User: The target is a bacterial spore germination immunoglobulin-like domain-containing protein from Brevibacillus, possibly just one domain of it, and the binder is a nanobody. Residues are numbered sequentially along each chain.
Target sequence: MKEDSQQAFRDVKVAESTVTYTVTGKASVFEGTYQYAVKQNGKVVAEGFGTASKGGPEWGTFTQKITIPSSKLTKNQPLTVELFEIDQESGEMKNKMVLPLK
Starting nanobody sequence: QVQLQESGGGLVQAGGSLRLSCAASGNILIILRMGWYRQAPGKERELVAGISYKGTAKYADSVKGRFTISRDNAKNTVYLQMNSLKPEDTAVYYCAVLVTLRGLAGQSEDYWGQGTQVTVSS

Structure prediction before any mutation:
């Protein structure tokens, strides 16, 4: 035990636990409020919302950081991000854009 | 699994004030629209005030200048400050928690309070 080369630590592992994407651009959406979903094989693996610097009809800038637990992802399968807004009166999705993630 | 907790109704003299509140709790991603509706006996339910996610308010003409709607997005809570109350404001007031997303896998959902009585006496 004392002569073991592992004086304080044993069976230590380091593994990547998350993958992070940064999505930037301009948006013209009501009050600047947009939603996003990241999908793999039709399954939502991350979702949320954000705020652009200006609301429609003007164009505001946005920066959306998206962090996904590696456990939710399947290796060698494509990921997409969907950006959209939800009409605050009807609840309908509109203005959807779909982009590949690498 | 969304629960609403309403408060603030009651009996008040004309010219008085009341403040209604309604807190939504549960599995909620975002509530895009909140508001208050009311229904007096023998009348249809009407919008009193509505508020967007970022706080853009709209009011029924009959309450403009007297009522103020606000929301606290950190608490998922909507408020209605009712000043200069008139007997014509007597109604059951309903909290509306509208265009609520619990996740993007489903459709948006609407939730309504059970209603609270507001009675304004002369």
């Amino acid at each position: 035990m004392k002569e073991d080369s592992q004086q304080a630590f044993r069976d230590v592992k380091v593994a990547e636990s998350t993958v992070t994407y940064t999505v930037t651009g301009k948006a013209s959406v009501f009050e600047g409020t947009y939603q996003y979903a990241v999908k793999q094989n039709g399954k939502v693996v991350a979702e949320g919302f954000g705020t652009a610097s200006k609301g429609g009809p003007e164009w505001g800038t946005f920066t959306q950081k998206i962090t996904i637990p590696s456990s939710k992802l399947t290796k060698n399968q494509p990921l997409t991000v969907e950006l959209f807004e939800i009409d605050q009166e009807s609840g309908e999705m509109k203005n959807k854009m779909v982009l590949p993630l690498k | 699994q969304v629960q609403l907790q309403e408060s603030g109704g009651g009996l008040v003299q004309a010219g008085g004030s009341l403040r209604l509140s309604c807190a939504a709790s549960g599995n909620i991603l975002i509530i895009l629209r909140m508001g208050w509706y009311r229904q007096a006996p023998g009348k249809e339910r009407e919008l009193v005030a509505g508020i967007s996610y970022k706080g853009t308010a709209k009011y029924a003409d009959s309450v403009k200048g007297r009522f103020t709607i606000s929301r606290d997005n950190a608490k998922n809570t909507v408020y209605l400050q009712m000043n200069s109350l008139k007997p014509e404001d007597t109604a059951v007031y309903y909290c509306a928690v509208l265009v609520t997303l619990r996740g993007l896998a489903g459709q948006s959902e609407d939730y309504w309070g059970q209603g609270t009585q507001v009675t304004v006496s002369s």
Where does the nanobody sit?

Model: It sits on a patch of strands and loops with a greasy part (target Phe30, Phe49, Phe84, Ile86), a polar part (target Gln35, Gln88) and acidic residues (target Glu31, Glu47, Glu89). All three binder loops take part: CDR1 and CDR2 lie mostly over Phe49, Glu31 and Glu89, while CDR3 reaches Ala37, Glu47, Phe84 and Ile86. Both the structures and the binding effects here are computed estimates, and no experiment has tested them.

User: Take the starting design as the reference. What happens with histidine in place of Arg33, asparagine in place of Gly55 and isoleucine in place of Leu104?

Model: The variant is far inferior by the score, so the reference stands. In the reference, Arg33 (CDR1) forms a salt bridge with target Glu89, Gly55 (CDR2) only grazes Glu31, and Leu104 (CDR3) packs against Ala37, Glu47 and Phe84. The variant's modelled placement is too uncertain to read new contacts. One possible factor is that histidine carries less positive charge than arginine for pairing with Glu89.

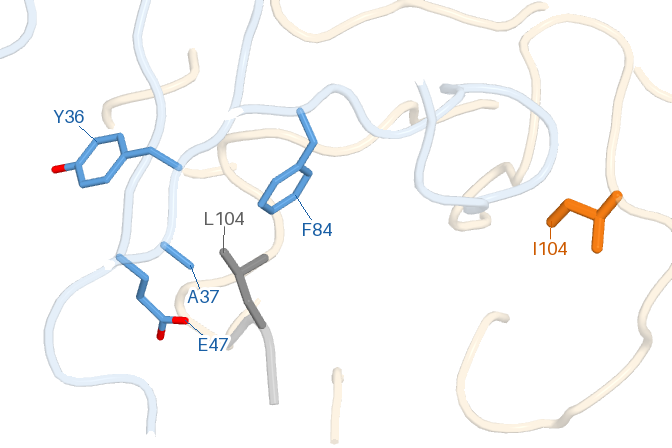
Isoleucine (orange) in place of binder Leu104 (gray), laid onto the earlier pose, with target Tyr36, Ala37, Glu47 and Phe84 in blue. Dashes in these pictures mark polar contacts in a single prediction; a bond that most other predictions lack is treated as absent in the text.

User: And histidine in place of Ser52 with glutamine in place of Val99?

Model: This variant is strongly disfavored by the calculation, and the reference is kept. Ser52 (CDR2) packs on target Phe30 and hydrogen-bonds to Glu31; Val99 (CDR3) packs on Gln88 and Gly91. Again the new pose can't be trusted in detail. Glutamine is more polar than valine, which may weaken the packing there.

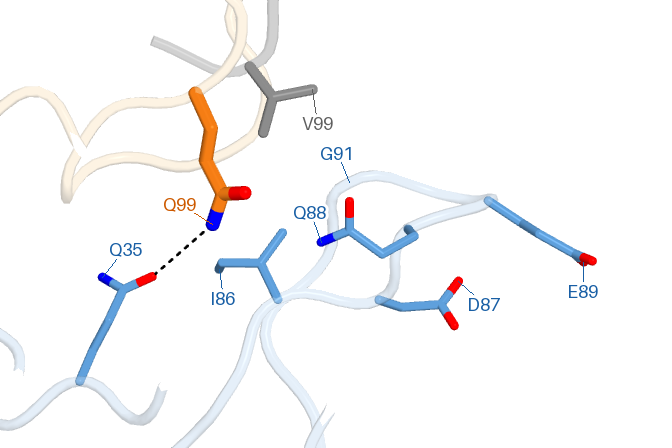
Glutamine in place of binder Val99, near target Gln35, Ile86, Asp87, Gln88, Glu89 and Gly91.

User: What about leucine in place of Tyr53, tyrosine in place of Thr56 and asparagine in place of Val99?

Model: Computed binding goes down by a wide margin, leaving the reference as it was. Tyr53 (CDR2) packs on target Phe49, and its backbone hydrogen-bonds to Gln88; Thr56 (CDR2) hydrogen-bonds to Glu31. No reliable replacement contacts emerge. Leucine is greasy but lacks an aromatic ring to set against Phe49, which may matter.

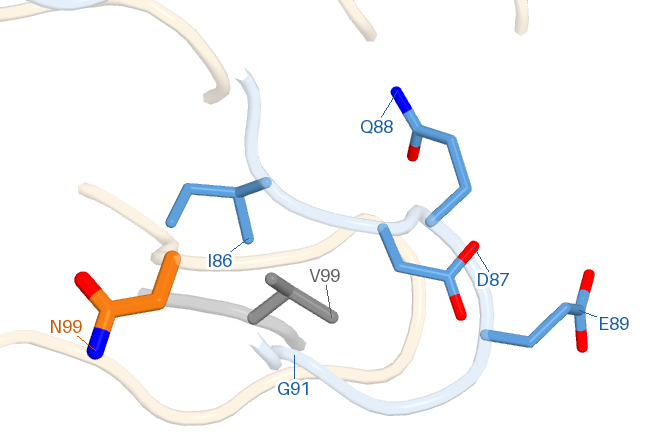
Asparagine in place of binder Val99, near target Ile86, Asp87, Gln88, Glu89 and Gly91.

User: Lysine in place of Ser52 would put a positive charge near Glu31. How does it do, together with serine in place of Val99?

Model: Far worse than the reference by the score, so neither edit is kept. The model doesn't settle on a dependable pose, so whether lysine ever meets Glu31 is unknown. Lysine is much larger than serine, and crowding beside Phe30 is one possible explanation.

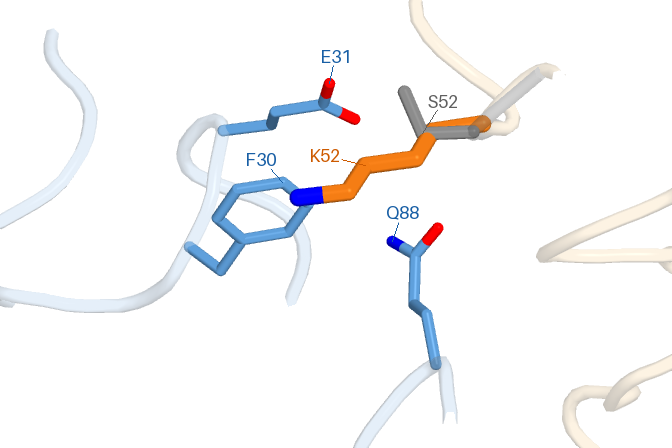
Lysine in place of binder Ser52, laid onto the earlier pose, near target Phe30, Glu31 and Gln88.

User: Now glycine in place of Ser52 and phenylalanine in place of Tyr53.

Model: The pair is superior by a large margin, and both edits enter the reference. Gly52 merely brushes Glu31 and Gln88, giving up serine's contacts. Phe53 still packs on target Phe49, while its backbone hydrogen bond moves from Gln88 to Glu31. Elsewhere Leu29 gains Phe49, Thr56 gains Phe30, and Gly55's backbone bonds to Glu31. The cost is Arg33's contact with Glu89, salt bridge included, and Leu32's packing on Gln88. The gains around Phe49 and Glu31 may outweigh that, but the two edits can't be separated.

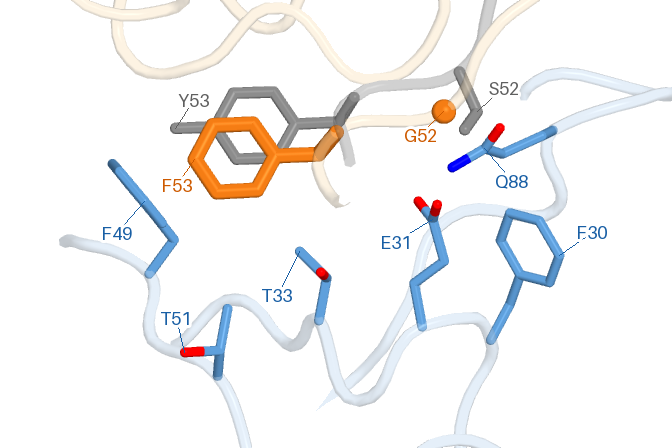
Phenylalanine in place of binder Tyr53 and glycine in place of Ser52, near target Phe30, Glu31, Thr33, Phe49, Thr51 and Gln88.

User: With Gly52 and Phe53 in place, what do threonine in place of Leu32, arginine in place of Lys54 and valine in place of Arg102 do?

Model: They are heavily disfavored by the calculation, and the reference holds. Thr32 leaves target Ile86 for Phe49. Arg54 keeps lysine's contacts with Glu31 and Thr51 and adds hydrogen bonds, including to the backbones of Glu31 and Ala52. Val102, like Arg102, hardly meets the target. However, Leu104's backbone bond to Glu47 and Ala105's packing there disappear, as does Leu29's contact with Phe49. Those losses may outweigh arginine's extra bonds.

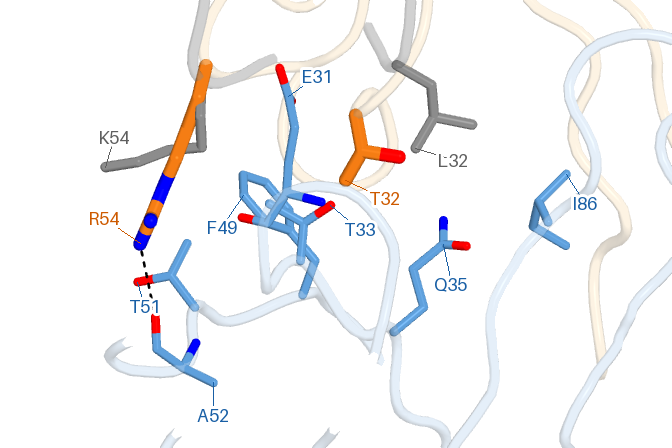
Arginine in place of binder Lys54 and threonine in place of Leu32, near target Glu31, Thr33, Gln35, Phe49, Thr51, Ala52 and Ile86.

User: Does a larger ring help: phenylalanine in place of Leu32, with tyrosine in place of Phe53?

Model: Computed binding goes down sharply, and the reference is unchanged. Yet Phe32 touches more of the target than Leu32 does, adding Thr33, Gln35 and Gln88 to Ile86. Tyr53 keeps its backbone bond to Glu31 and its packing on Phe49, and adds Thr51. The contacts don't explain the drop.

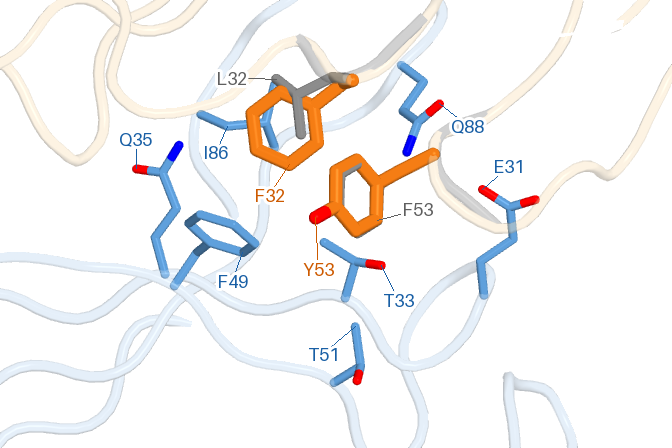
Phenylalanine in place of binder Leu32 and tyrosine in place of Phe53, near target Glu31, Thr33, Gln35, Phe49, Thr51, Ile86 and Gln88.

User: Then a polar choice: asparagine in place of Leu32, plus arginine in place of Asp110.

Model: This variant is superior by the score and becomes the reference. Asn32 hydrogen-bonds to target Gln35 while still packing on Ile86. Asp110 (CDR3) has no steady contact; Arg110 hydrogen-bonds to the backbone of Glu89. Arg33 also recovers its salt bridge with Glu89. Exchanging a negative for a positive charge near Glu89 plausibly helps, though Asn32 may contribute as much.

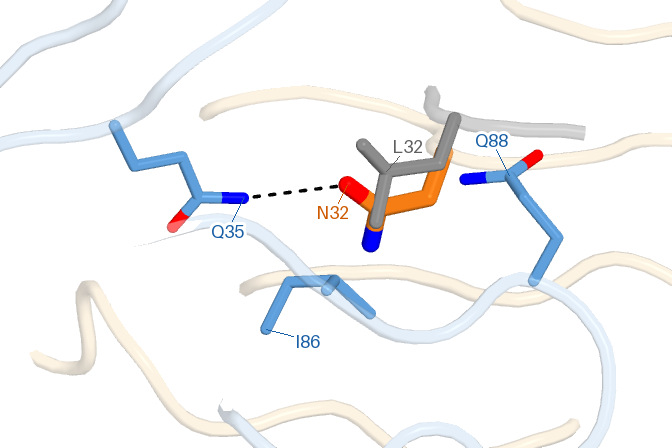
Asparagine in place of binder Leu32, near target Gln35, Ile86 and Gln88.

User: On that reference, how about tyrosine in place of Leu98, arginine in place of Ala105 and alanine in place of Gly106?

Model: Far inferior by the score; none is carried forward. Tyr98 (CDR3) gains a hydrogen bond to the backbone of Glu89 but gives up Leu98's packing on Gln88. Arg105 scarcely meets Glu47, where Ala105 has a backbone bond and packing. Ala106 loses glycine's backbone bond to Gln35, and Arg110 loses its bond to Glu89. Fewer hydrogen bonds across CDR3 may account for the result.

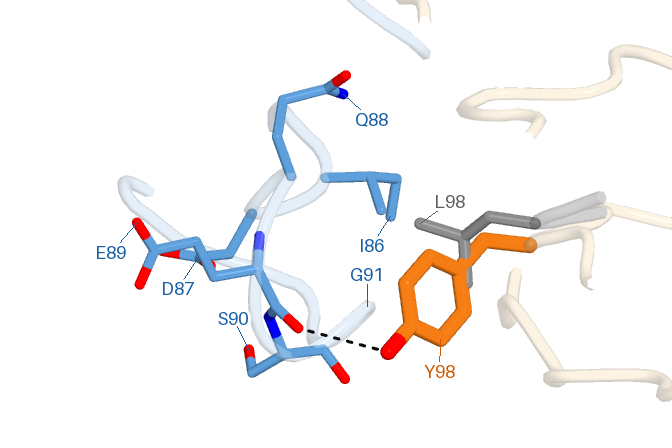
Tyrosine in place of binder Leu98, near target Ile86, Asp87, Gln88, Glu89, Ser90 and Gly91.

User: Leucine in place of Asn32, tyrosine in place of Phe53 and leucine in place of Thr100?

Model: This combination is disfavored by the calculation, so the reference remains. Leu32 keeps Ile86 but not the bond to Gln35. Thr100 (CDR3) also bonds to Gln35; Leu100 only packs there and on Ile86. Tyr53 matches Phe53's contacts. Two greasy side chains leave polar Gln35 without those hydrogen bonds, a likely part of the loss.

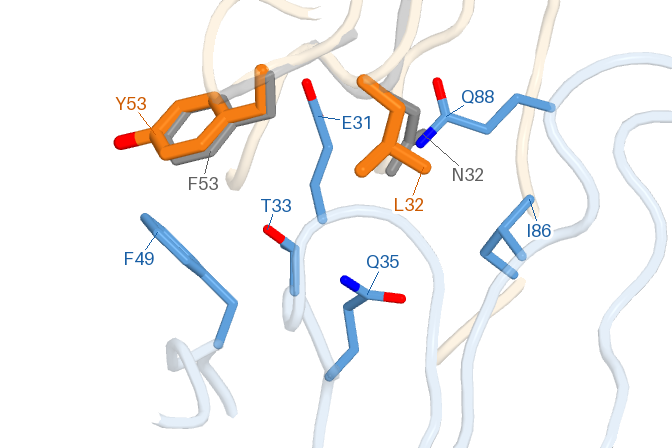
Tyrosine in place of binder Phe53 and leucine in place of Asn32, near target Glu31, Thr33, Gln35, Phe49, Ile86 and Gln88.

User: Proline in place of Asn32, with aspartate in place of Arg110?

Model: Computed binding goes down steeply, and the reference stays put. Pro32 packs on Phe49, forfeiting both Gln35 and Ile86. Asp110 only skims Gly91, and Arg33's salt bridge with Glu89 is gone. Restoring a negative charge near Glu89 probably hurts, but proline's share is unknown.

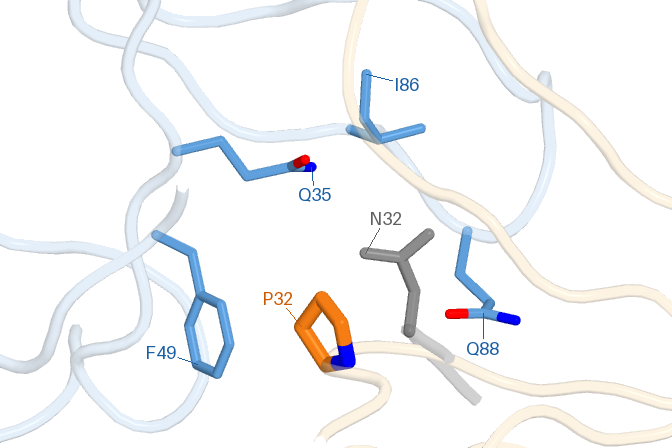
Proline in place of binder Asn32, near target Gln35, Phe49, Ile86 and Gln88.

User: What of aspartate in place of Gly52 and isoleucine in place of Leu98?

Model: The variant is much inferior by the score, and the reference persists. Asp52 packs on Phe30 and Gln88 but places its negative charge close to Glu31, where repulsion is expected. Ile98 shifts from Gln88 and Gly91 to Glu89. The backbone bonds from Phe53 and Gly55 to Glu31 vanish, although Phe53 and Asn32 each gain a bond to Gln88.

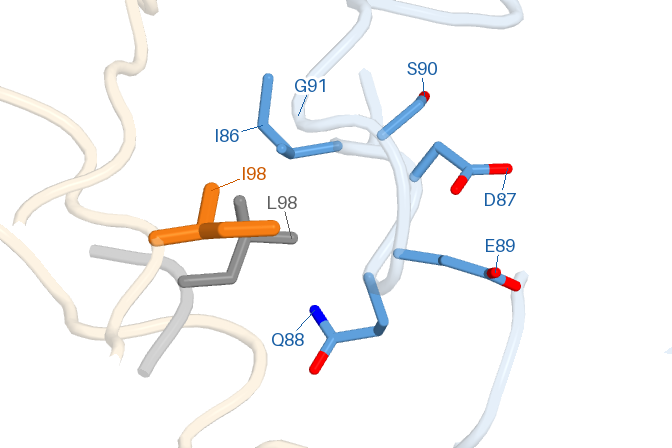
Isoleucine in place of binder Leu98, near target Ile86, Asp87, Gln88, Glu89, Ser90 and Gly91.

User: Tyrosine in place of Gly55, glycine in place of Ala105 and arginine in place of Glu109?

Model: Together they are favored by the calculation, and all three join the reference. Tyr55 retains the backbone bond to Glu31. Gly105 gives up alanine's backbone bond and packing at Glu47, while Arg109 (CDR3), like Glu109, has no steady contact. Arg110 gains a bond to the backbone of Gln88, and Ser108 gains Ile86; Leu29 loses Phe49. The contacts alone don't account for the gain, though a more positive binder may suit this acidic site.

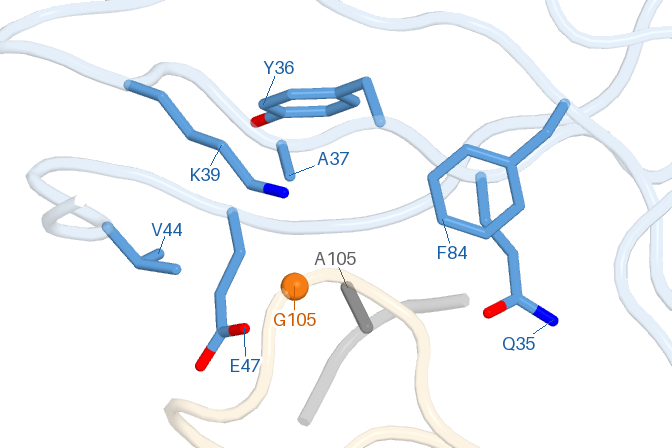
Glycine in place of binder Ala105, near target Gln35, Tyr36, Ala37, Lys39, Val44, Glu47 and Phe84.

User: With those in, try serine in place of Asn32 and asparagine in place of Thr100.

Model: It scores as inferior, so the reference is retained. Ser32 still packs on Ile86 but drops the bond to Gln35, perhaps because its side chain is shorter. Asn100 keeps threonine's bond to Gln35 and adds Ile86. Arg110 loses its bond to Gln88.

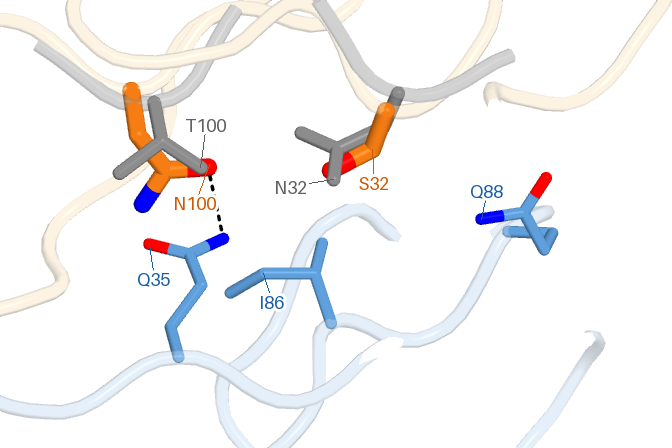
Serine in place of binder Asn32 and asparagine in place of Thr100, near target Gln35, Ile86 and Gln88.

User: Aspartate in place of Arg33, threonine in place of Ser108 and serine in place of Arg110?

Model: Computed binding goes down, and no edit is adopted. Asp33 barely reaches Gln88 and has no salt bridge with Glu89. Ser110 lacks arginine's bonds to the backbones of Gln88 and Glu89. Thr108 keeps Ile86 and gains a bond to Gly91's backbone. Losing two positive charges beside Glu89 is the likeliest problem.

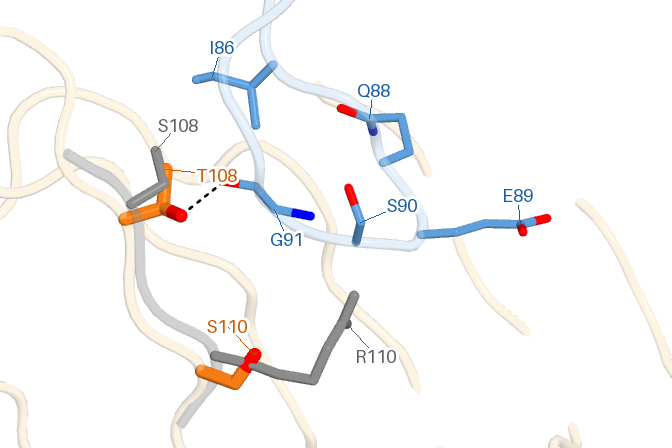
Threonine in place of binder Ser108 and serine in place of Arg110, near target Ile86, Gln88, Glu89, Ser90 and Gly91.

User: And asparagine in place of both Lys58 and Ser108?

Model: The calculation disfavors this variant, and the reference is unaltered. Lys58 (CDR2) makes a salt bridge with Glu89; neutral Asn58 can't, and has no steady contact. Asn108 keeps Ile86 and adds Gly91. Arg33 and Arg110 also lose bonds to Gln88. The missing charge pair is a plausible cause.

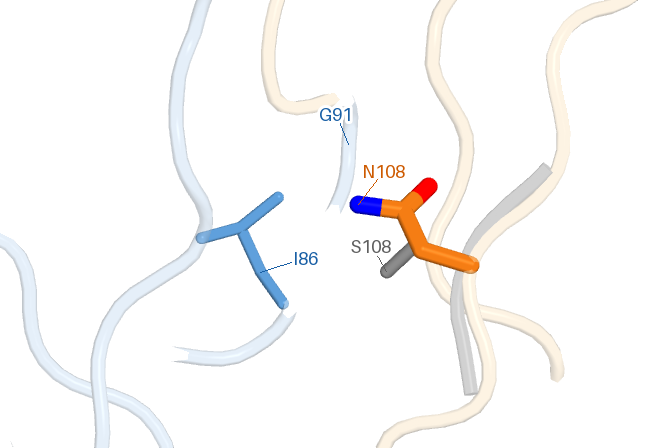
Asparagine in place of binder Ser108, near target Ile86 and Gly91.

User: Which design is best overall, then?

Model: The one carrying Asn32, Gly52, Phe53, Tyr55, Gly105, Arg109 and Arg110, which is far superior to the start by the score.
Final nanobody sequence: QVQLQESGGGLVQAGGSLRLSCAASGNILIINRMGWYRQAPGKERELVAGIGFKYTAKYADSVKGRFTISRDNAKNTVYLQMNSLKPEDTAVYYCAVLVTLRGLGGQSRRYWGQGTQVTVSS

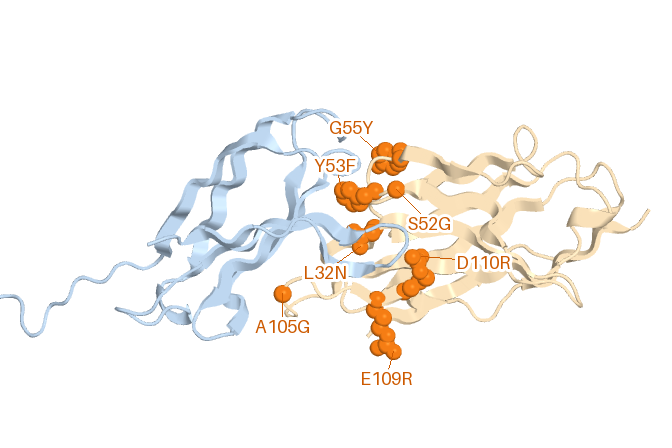
The whole final complex, target pale blue and binder pale orange, with side chains that differ from the start as orange spheres.

User: So what does this target want from a binder?

Model: The predictions favor positive charge around target Glu89: arginine at 33 and 110, lysine at 58. Aspartate at 33, 52 or 110 is best avoided, since it sits near Glu89 or Glu31. At 32, asparagine serves both Gln35 and Ile86; leucine, threonine, phenylalanine, proline and serine all fare worse in later variants. Threonine at 100 also bonds to Gln35.

Position 53 favors phenylalanine against Phe49, and position 52 favors glycine over anything bulkier. Leucine at 98 covers Gln88 and Gly91 better than tyrosine or isoleucine. Polar replacements for Val99 all lose, though that residue has no listed contact in the final model.

Since every variant combines edits, these are leanings, not isolated effects. Extra contacts don't guarantee a better prediction either, as arginine at 54 and phenylalanine at 32 show.